The target was thioredoxin domain-containing protein 17 from Calyptratae.

Target sequence: MVRLEYTKGFDGFEKSISQLAQNNAKLFVYFTGEKDDKGVSWCPDCNVAGPKVEAAVKEFAGDDATFLTVDVGNRPFWKDMKNPFREDSRLKLMVIPTLIRWKTVIRLEGDQCEKPDLLEMFFNED

Starting binder sequence: HEELRELLEALEKMKREIEEDIATIASSSDEVFRKKARRIMAHHALIEVLLEQAIKYEKNPVYRKYLEELLRMARNAKKLHRDLIEEERRKRQ

Computed backbone of the complex, before any changes:
């Protein structure tokens, strides 16, 4: 079973990534918008992608991998073009949802995160 | 540049995996054929996505034109492999 991790906000992201990346294990990072108490995100694309990403993680991610969900916060925060997620040189995050294989060039953005063939290759690529 | 080099290495690896699957797909059992066909097309899908992202963010016009040429080649290869897979599928029905 893949290790599932969750964090919220940029400070949480930095703390999580500094701890998780030290093991040289596969690390998948998923950026998504804040959900309300009914589990619904203000980000419509995130609501479409979320269930499909969760299914692909369960089916294709290996026991030696970690899947980190990063809640980027509310809509006003995300729409601020100066927010730290958008400015981070490692991320240069332009859209959510976004999936990144940490320390590689492989990433999926926006509606790519809901495509089953892309998700299979994203999690299962050797 | 470092990011471009890493991209090209990832693309070359996926290309080799596609080529290996293509070379052996016609002699495969029906179950293995279906797995290889799906894997080939999924690799092509990821290759296109990565090239489209690279083109979108590349500011150097010489590198961008090179990436656009790679994308055209990748799309042509995808079409050829899809046609080959469909012809092989018809033989097995």
């Amino acid at each position: 079973m893949v290790r599932l991790e969750y964090t919220k906000g940029f400070d949480g992201f930095e703390k999580s990534i500094s701890q998780l990346a030290q093991n040289n294990a596969k690390l998948f990072v998923y950026f998504t918008g804040e959900k309300d108490d009914k589990g619904v995100s203000w980000c419509p694309d995130c609501n479409v992608a979320g269930p499909k990403v969760e299914a692909a993680v369960k089916e294709f991610a290996g026991d030696d991998a970690t899947f980190l969900t990063v809640d980027v916060g509310n809509r006003p925060f995300w729409k601020d073009m100066k927010n730290p997620f958008r400015e981070d040189s490692r991320l240069k995050l332009m859209v959510i949802p976004t999936l990144i294989r940490w320390k590689t060039v492989i990433r999926l953005e926006g509606d790519q995160c809901e495509k089953p063939d892309l998700l299979e290759m994203f999690f299962n690529e050797d | 540049h470092e990011e471009l080099r890493e991209l090209l290495e990832a693309l070359e690896k996926m290309k080799r995996e596609i080529e290996e699957d293509i070379a052996t797909i016609a002699s495969s059992s029906d179950e293995v054929f279906r797995k290889k066909a799906r894997r080939i097309m999924a690799h092509h899908a990821l290759i296109e996505v990565l090239l489209e992202q690279a083109i979108k963010y590349e500011k150097n016009p010489v590198y961008r034109k090179y990436l656009e040429e790679l994308l055209r080649m990748a799309r042509n290869a995808k079409k050829l492999h899809r046609d080959l897979i469909e012809e092989e599928r018809r033989k097995r029905q």

None of these binders was made or assayed; all structures and effects on binding are predictions.

## Trial 1: E3R and A10Q

Glu3 and Ala10, in the binder's first helix, each only grazed target Val105. With both replaced, the design ranked higher than the start and became the reference, the running best on which trials were built. Gln10 packed against target Val105 and Ile106, while Arg3 remained marginal. Better coverage of this hydrophobic loop probably helped, though neither substitution was tested alone.

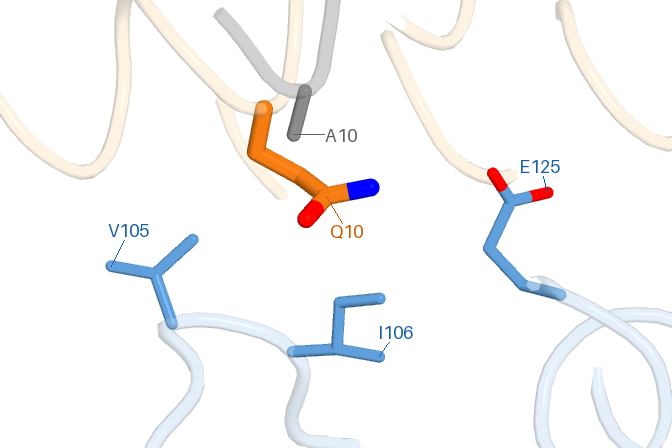
A10Q beside target Val105, Ile106 and Glu125, with the old side chain gray, the new one orange and target residues blue. In every panel, a dashed line is a polar contact in that particular model; the discussion ignores those that don't recur across predictions.

## Trial 2: R3E and H43K

Binder Arg3 brushed target Val105, while His43, in the second helix, lay against target Met121 and hydrogen-bonded to Glu125. Predicted binding was reduced, and the reference stayed. The complex could not be modelled reliably, so no contacts could explain the loss.

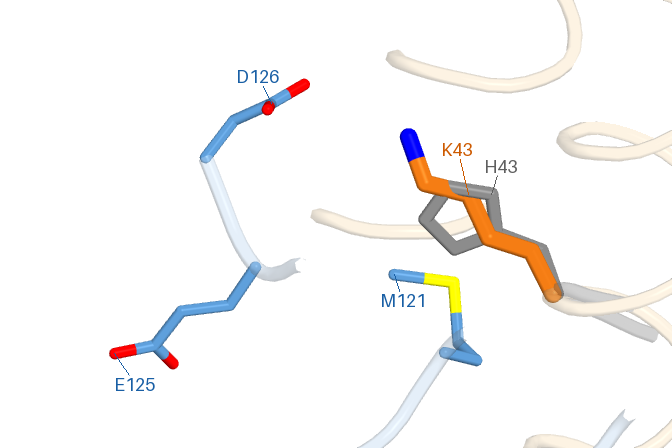
H43K with target Met121, Glu125 and Asp126.

## Trial 3: A42G and K56R

In the binder's second helix, Ala42 rested on target Met121 and Lys56 had no consistent partner. The pair was predicted to strengthen binding and was carried forward. Arg56 formed a salt bridge with target Glu109, whereas Gly42 scarcely reached Met121. The bridge, perhaps enabled by arginine's longer reach, may have outweighed the lost packing.

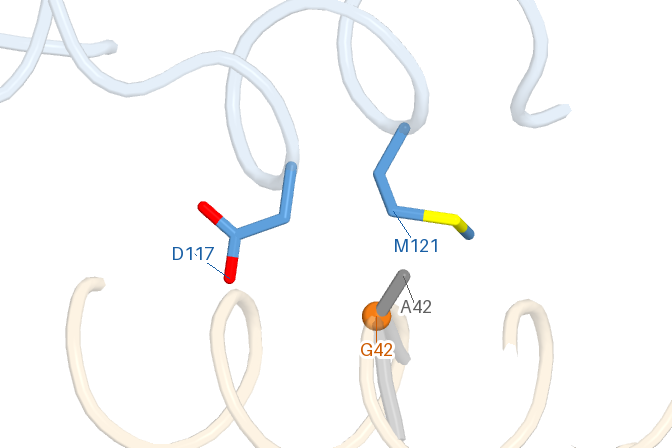
A42G near target Asp117 and Met121.

## Trial 4: R3E

Binder Arg3 sat near another positive charge, target Arg107. Reversing the binder's charge left predicted binding essentially unchanged, and Arg3 was retained. Glu3 made no lasting target contact, suggesting that charge here mattered little by itself.

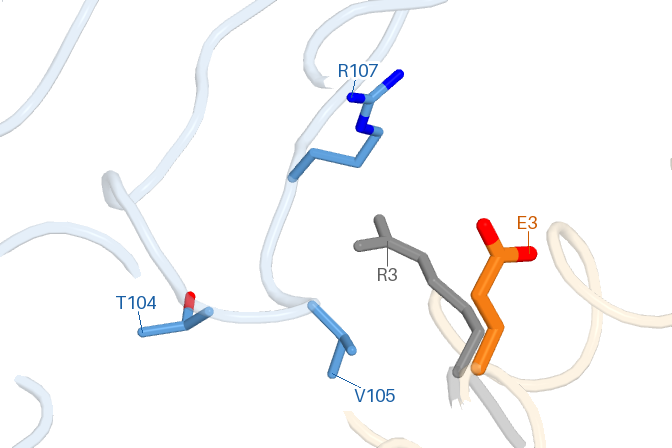
R3E alongside target Thr104, Val105 and Arg107.

## Trial 5: E6M

Glu6, in the binder's first helix, made only glancing contact with target Val105. The methionine variant ranked higher and became the reference. Met6 packed against target Thr104 and Val105, and binder Arg3, Lys13 and Met14 gained packing too. A flexible, nonpolar side chain probably suited this loop better than a carboxylate, which is costly to shield from water.

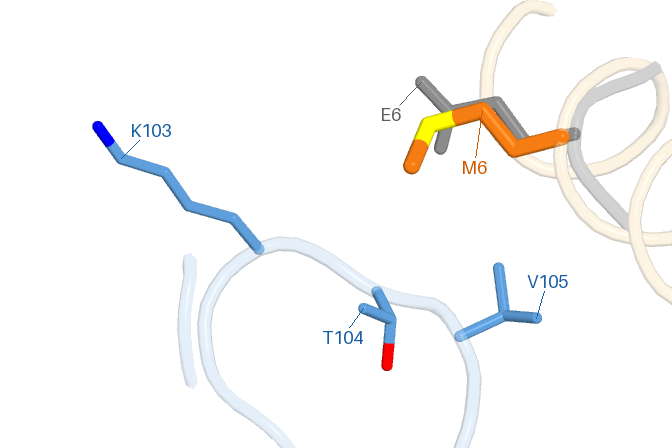
E6M beside target Lys103, Thr104 and Val105.

## Trial 6: H43R

Binder His43 touched target Met121 and hydrogen-bonded to Glu125. With arginine there, the design ranked about the same and was not adopted. Arg43 kept the Met121 packing without the hydrogen bond, which suggested that this bond was dispensable or that the added positive charge compensated.

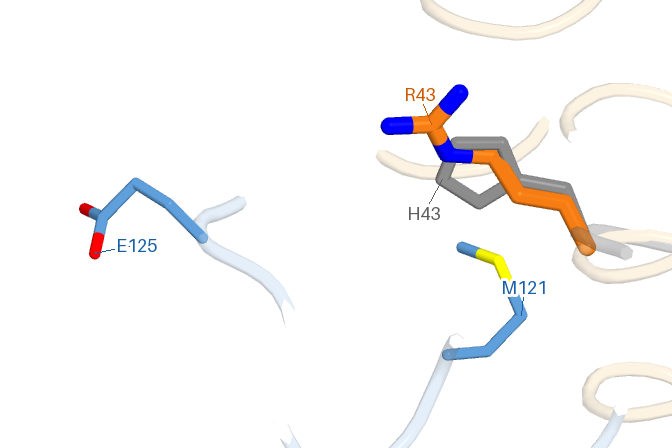
H43R with target Met121 and Glu125.

## Trial 7: K13N and H43M

Binder Lys13 lay against target Asp126 and hydrogen-bonded to its backbone; binder His43 engaged Met121 and Glu125. Together the substitutions were predicted to weaken binding and were dropped. Asn13 had no stable contact, Met43 kept only the Met121 packing, and binder Met14 came away from Glu125. A looser hold on the target's acidic end was the likely cause.

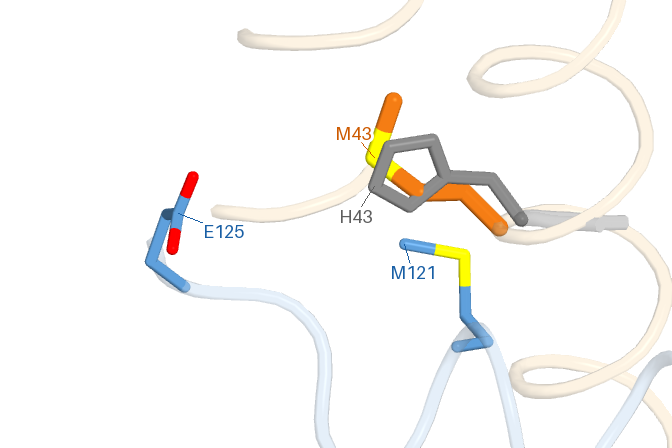
H43M next to target Met121 and Glu125.

## Trial 8: M6N and R56E

Binder Met6 covered target Thr104 and Val105, and binder Arg56 paired with Glu109. This variant ranked far lower, leaving the reference in place. Asn6 hardly reached Val105, and Glu56 had no partner. Losing both loop packing and a salt bridge plausibly explained the large drop, though their shares could not be separated.

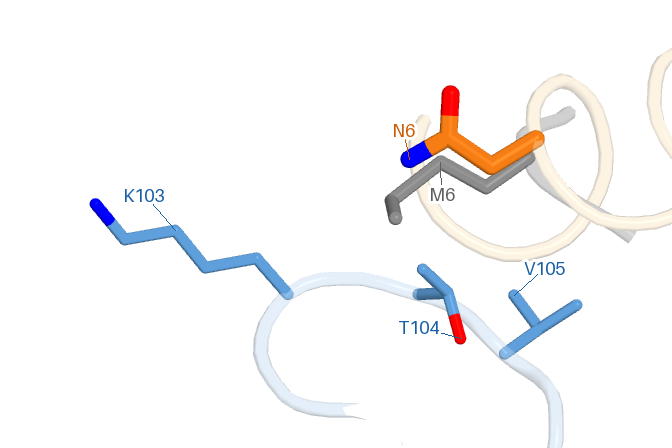
M6N beside target Lys103, Thr104 and Val105.

## Trial 9: R3K and K13E

Binder Arg3 leaned on target Val105 near Arg107, while binder Lys13 held Asp126. Predicted binding was greatly reduced, and neither substitution was kept. Lys3 merely brushed target Ser89, Glu13 made no steady contact, and binder Met14 and His43 lost their interactions with Glu125. An added negative charge may have repelled the target's acidic end, compounding the lost Val105 packing.

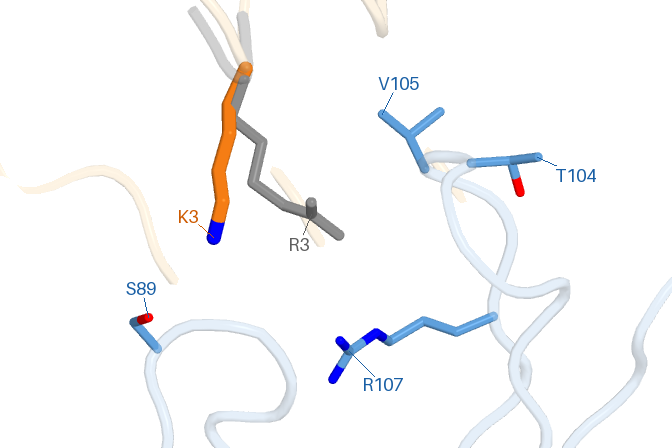
R3K with target Ser89, Thr104, Val105 and Arg107.

## Trial 10: Q10K and A45N

Binder Gln10 sat against target Val105 and Ile106, and Ala45, in the second helix, skimmed target Asp117 and Leu118. The design ranked lower and was set aside. Yet Lys10 kept its packing, formed a salt bridge with target Glu125 and hydrogen-bonded to the Asp126 backbone, while Asn45 hydrogen-bonded to Asp117. Binder Leu46 lost its packing against Ile106, but the contacts did not clearly explain the result.

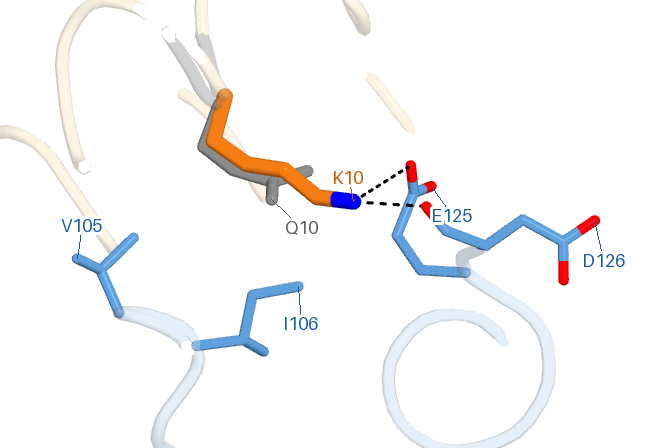
Q10K among target Val105, Ile106, Glu125 and Asp126.

## Trial 11: R3E and G42R

Binder Arg3 rested on target Val105, and binder Gly42 just reached Met121. The substitutions were predicted to weaken binding sharply, so the reference stood. Glu3 only grazed Val105, but Arg42 contacted Met121 and formed salt bridges with target Asp117 and Glu120, gains at odds with the outcome. Since R3E alone had been neutral on an earlier reference, Arg42 was the likelier cause, perhaps because its bulk fitted poorly against the target helix.

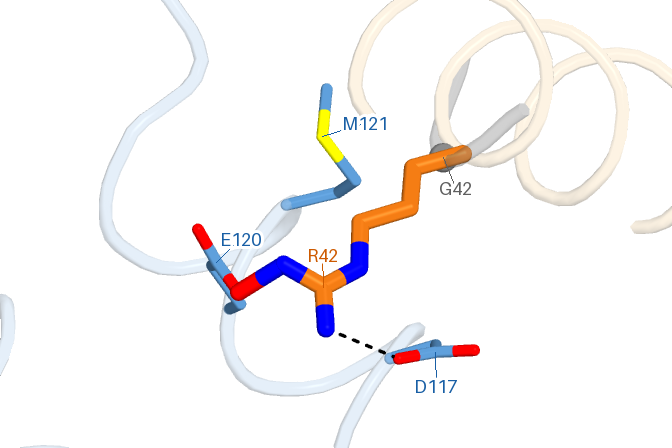
G42R facing target Asp117, Glu120 and Met121.

## Trial 12: M6F

Binder Met6 lay across target Thr104 and Val105. Phenylalanine in its place greatly reduced predicted binding, and methionine stayed. Phe6 made only faint contact with Val105, and binder Lys13 and Met14 lost packing against target Asp126 and Glu125. Hydrophobicity alone was apparently insufficient: the rigid ring probably could not follow the loop as methionine did.

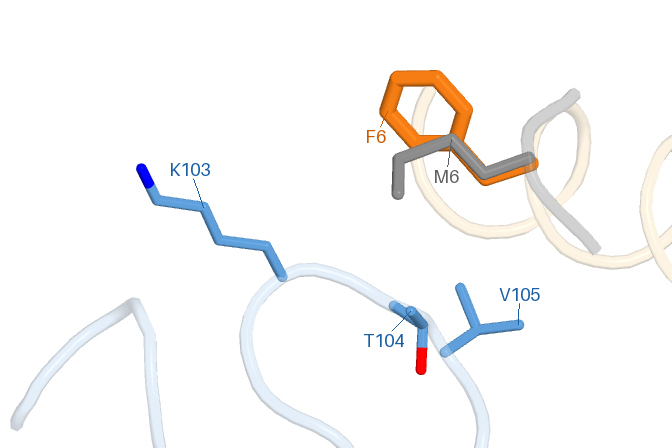
M6F near target Lys103, Thr104 and Val105.

## Trial 13: E17K and H43R

Glu17, in the binder's first helix, sat close to the like charges of target Glu125 and Asp126; binder His43 contacted Met121 and Glu125. Predicted binding was improved, making this the new reference. Lys17 formed salt bridges with both acidic residues, and Arg43 bridged to Glu125 while still touching Met121. H43R alone had been neutral, so the gain seemed to need E17K, which likely turned repulsion into attraction, possibly with help from Arg43.

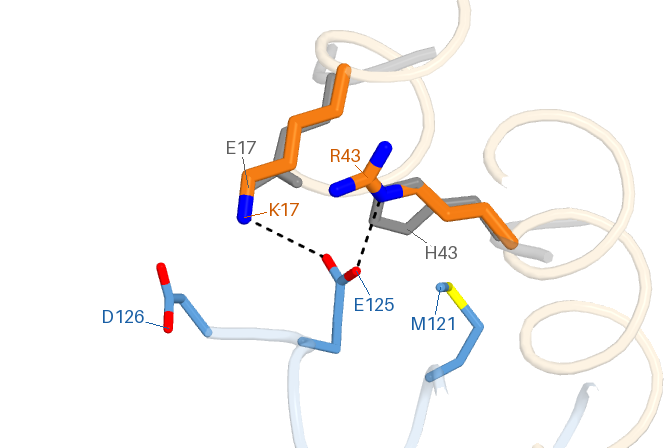
E17K and H43R with target Met121, Glu125 and Asp126.

## Trial 14: R39N and Q53A

In the binder's second helix, Arg39 grazed target Met121, while Gln53 packed against target Arg107 and hydrogen-bonded to its backbone. The variant ranked lower and was discarded. Asn39 only brushed target Glu120 and Met121, as Ala53 did Glu109. Alanine's side chain cannot hydrogen-bond, so losing the link to the target strand was the more plausible cause.

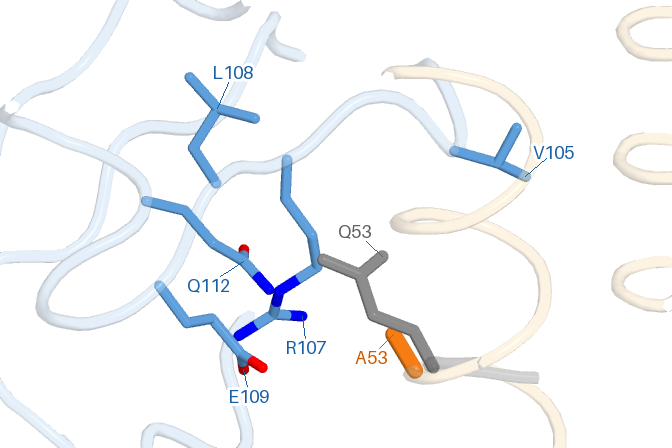
Q53A beside target Arg107, Leu108, Glu109 and Gln112.

## Trial 15: L80E

Leu80, in the binder's third helix, had no sustained contact with the target. Predicted binding was effectively unchanged, and the reference kept leucine. Glu80 found no partner either, consistent with a position outside the interface.

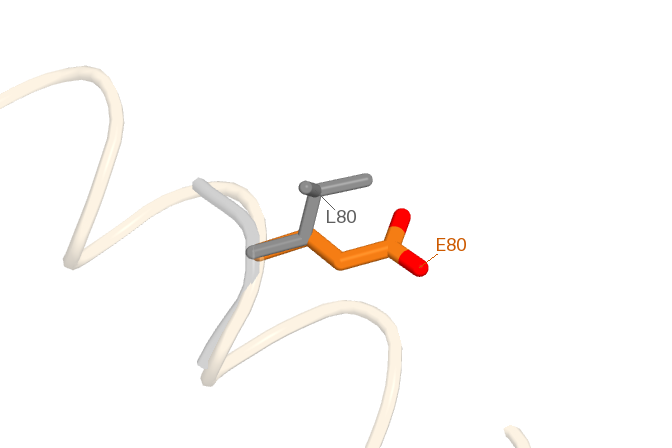
L80E, with no target residue near enough to draw.

## Trial 16: R3Y and R39L

Binder Arg3 lay near the positive charge of target Arg107, and binder Arg39 lightly touched Met121. Replacing both gave a design that ranked higher and became the reference. Tyr3 packed against target Val105, Leu39 only skimmed Glu120 and Met121, and binder Lys17 lost its bridge to Asp126. Uncharged packing at position 3 was a plausible reason for the gain, although neither substitution was isolated.

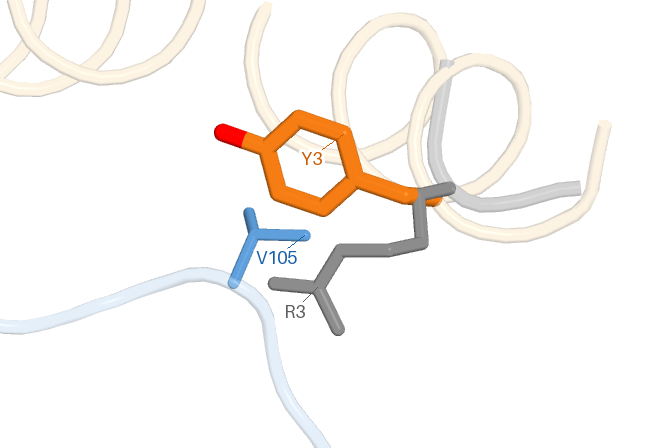
R3Y next to target Val105.

## The final design and what the predictions favored

The design from trial 16 was the best overall and ranked far higher than the start. It carried E3Y, E6M, A10Q, E17K, R39L, A42G, H43R and K56R, and its interface was modelled with confidence.

Final binder sequence: HEYLRMLLEQLEKMKRKIEEDIATIASSSDEVFRKKARLIMGRHALIEVLLEQAIRYEKNPVYRKYLEELLRMARNAKKLHRDLIEEERRKRQ

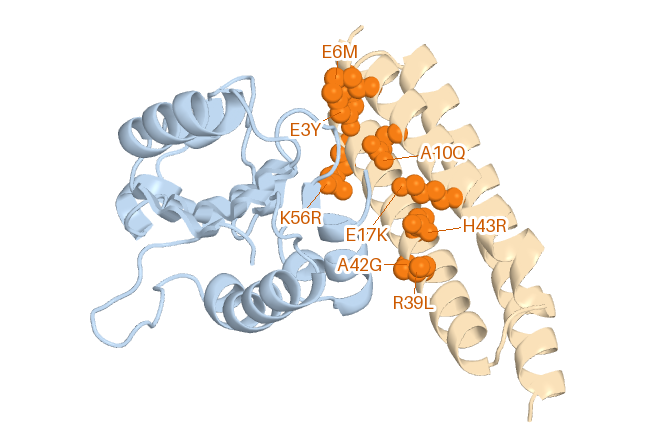
The final complex, with the target pale blue, the binder pale orange and side chains that differ from the start as orange spheres.

Against the target's Thr104–Ile106 loop, the predictions favored uncharged packing from binder Tyr3, Met6, Leu7 and Gln10. The clearest evidence was at position 6, where flexible methionine outranked both glutamate and phenylalanine. Around target Glu125 and Asp126 they favored positive side chains, supplied by binder Lys13, Lys17 and Arg43, with Met14 packing alongside.

The binder's second helix laid nonpolar Leu46, Val49 and Leu50 across target Ile106, Leu118 and Met121. Binder Arg38 paired with target Glu120, and binder Tyr57 engaged Met94 and Glu109, though none of these five binder positions was varied. Paired substitutions supported a hydrogen-bonding glutamine at 53 for the target's Arg107 backbone, arginine at 56 for Glu109, and a small residue at 42.

The predictions argued against phenylalanine at binder position 6 and, less directly, against a short polar residue there, acidic residues at 13, 17 or 56, arginine at 42 and alanine at 53. Extra salt bridges did not guarantee better predicted binding, since the designs that added them at positions 10 and 42 ranked lower.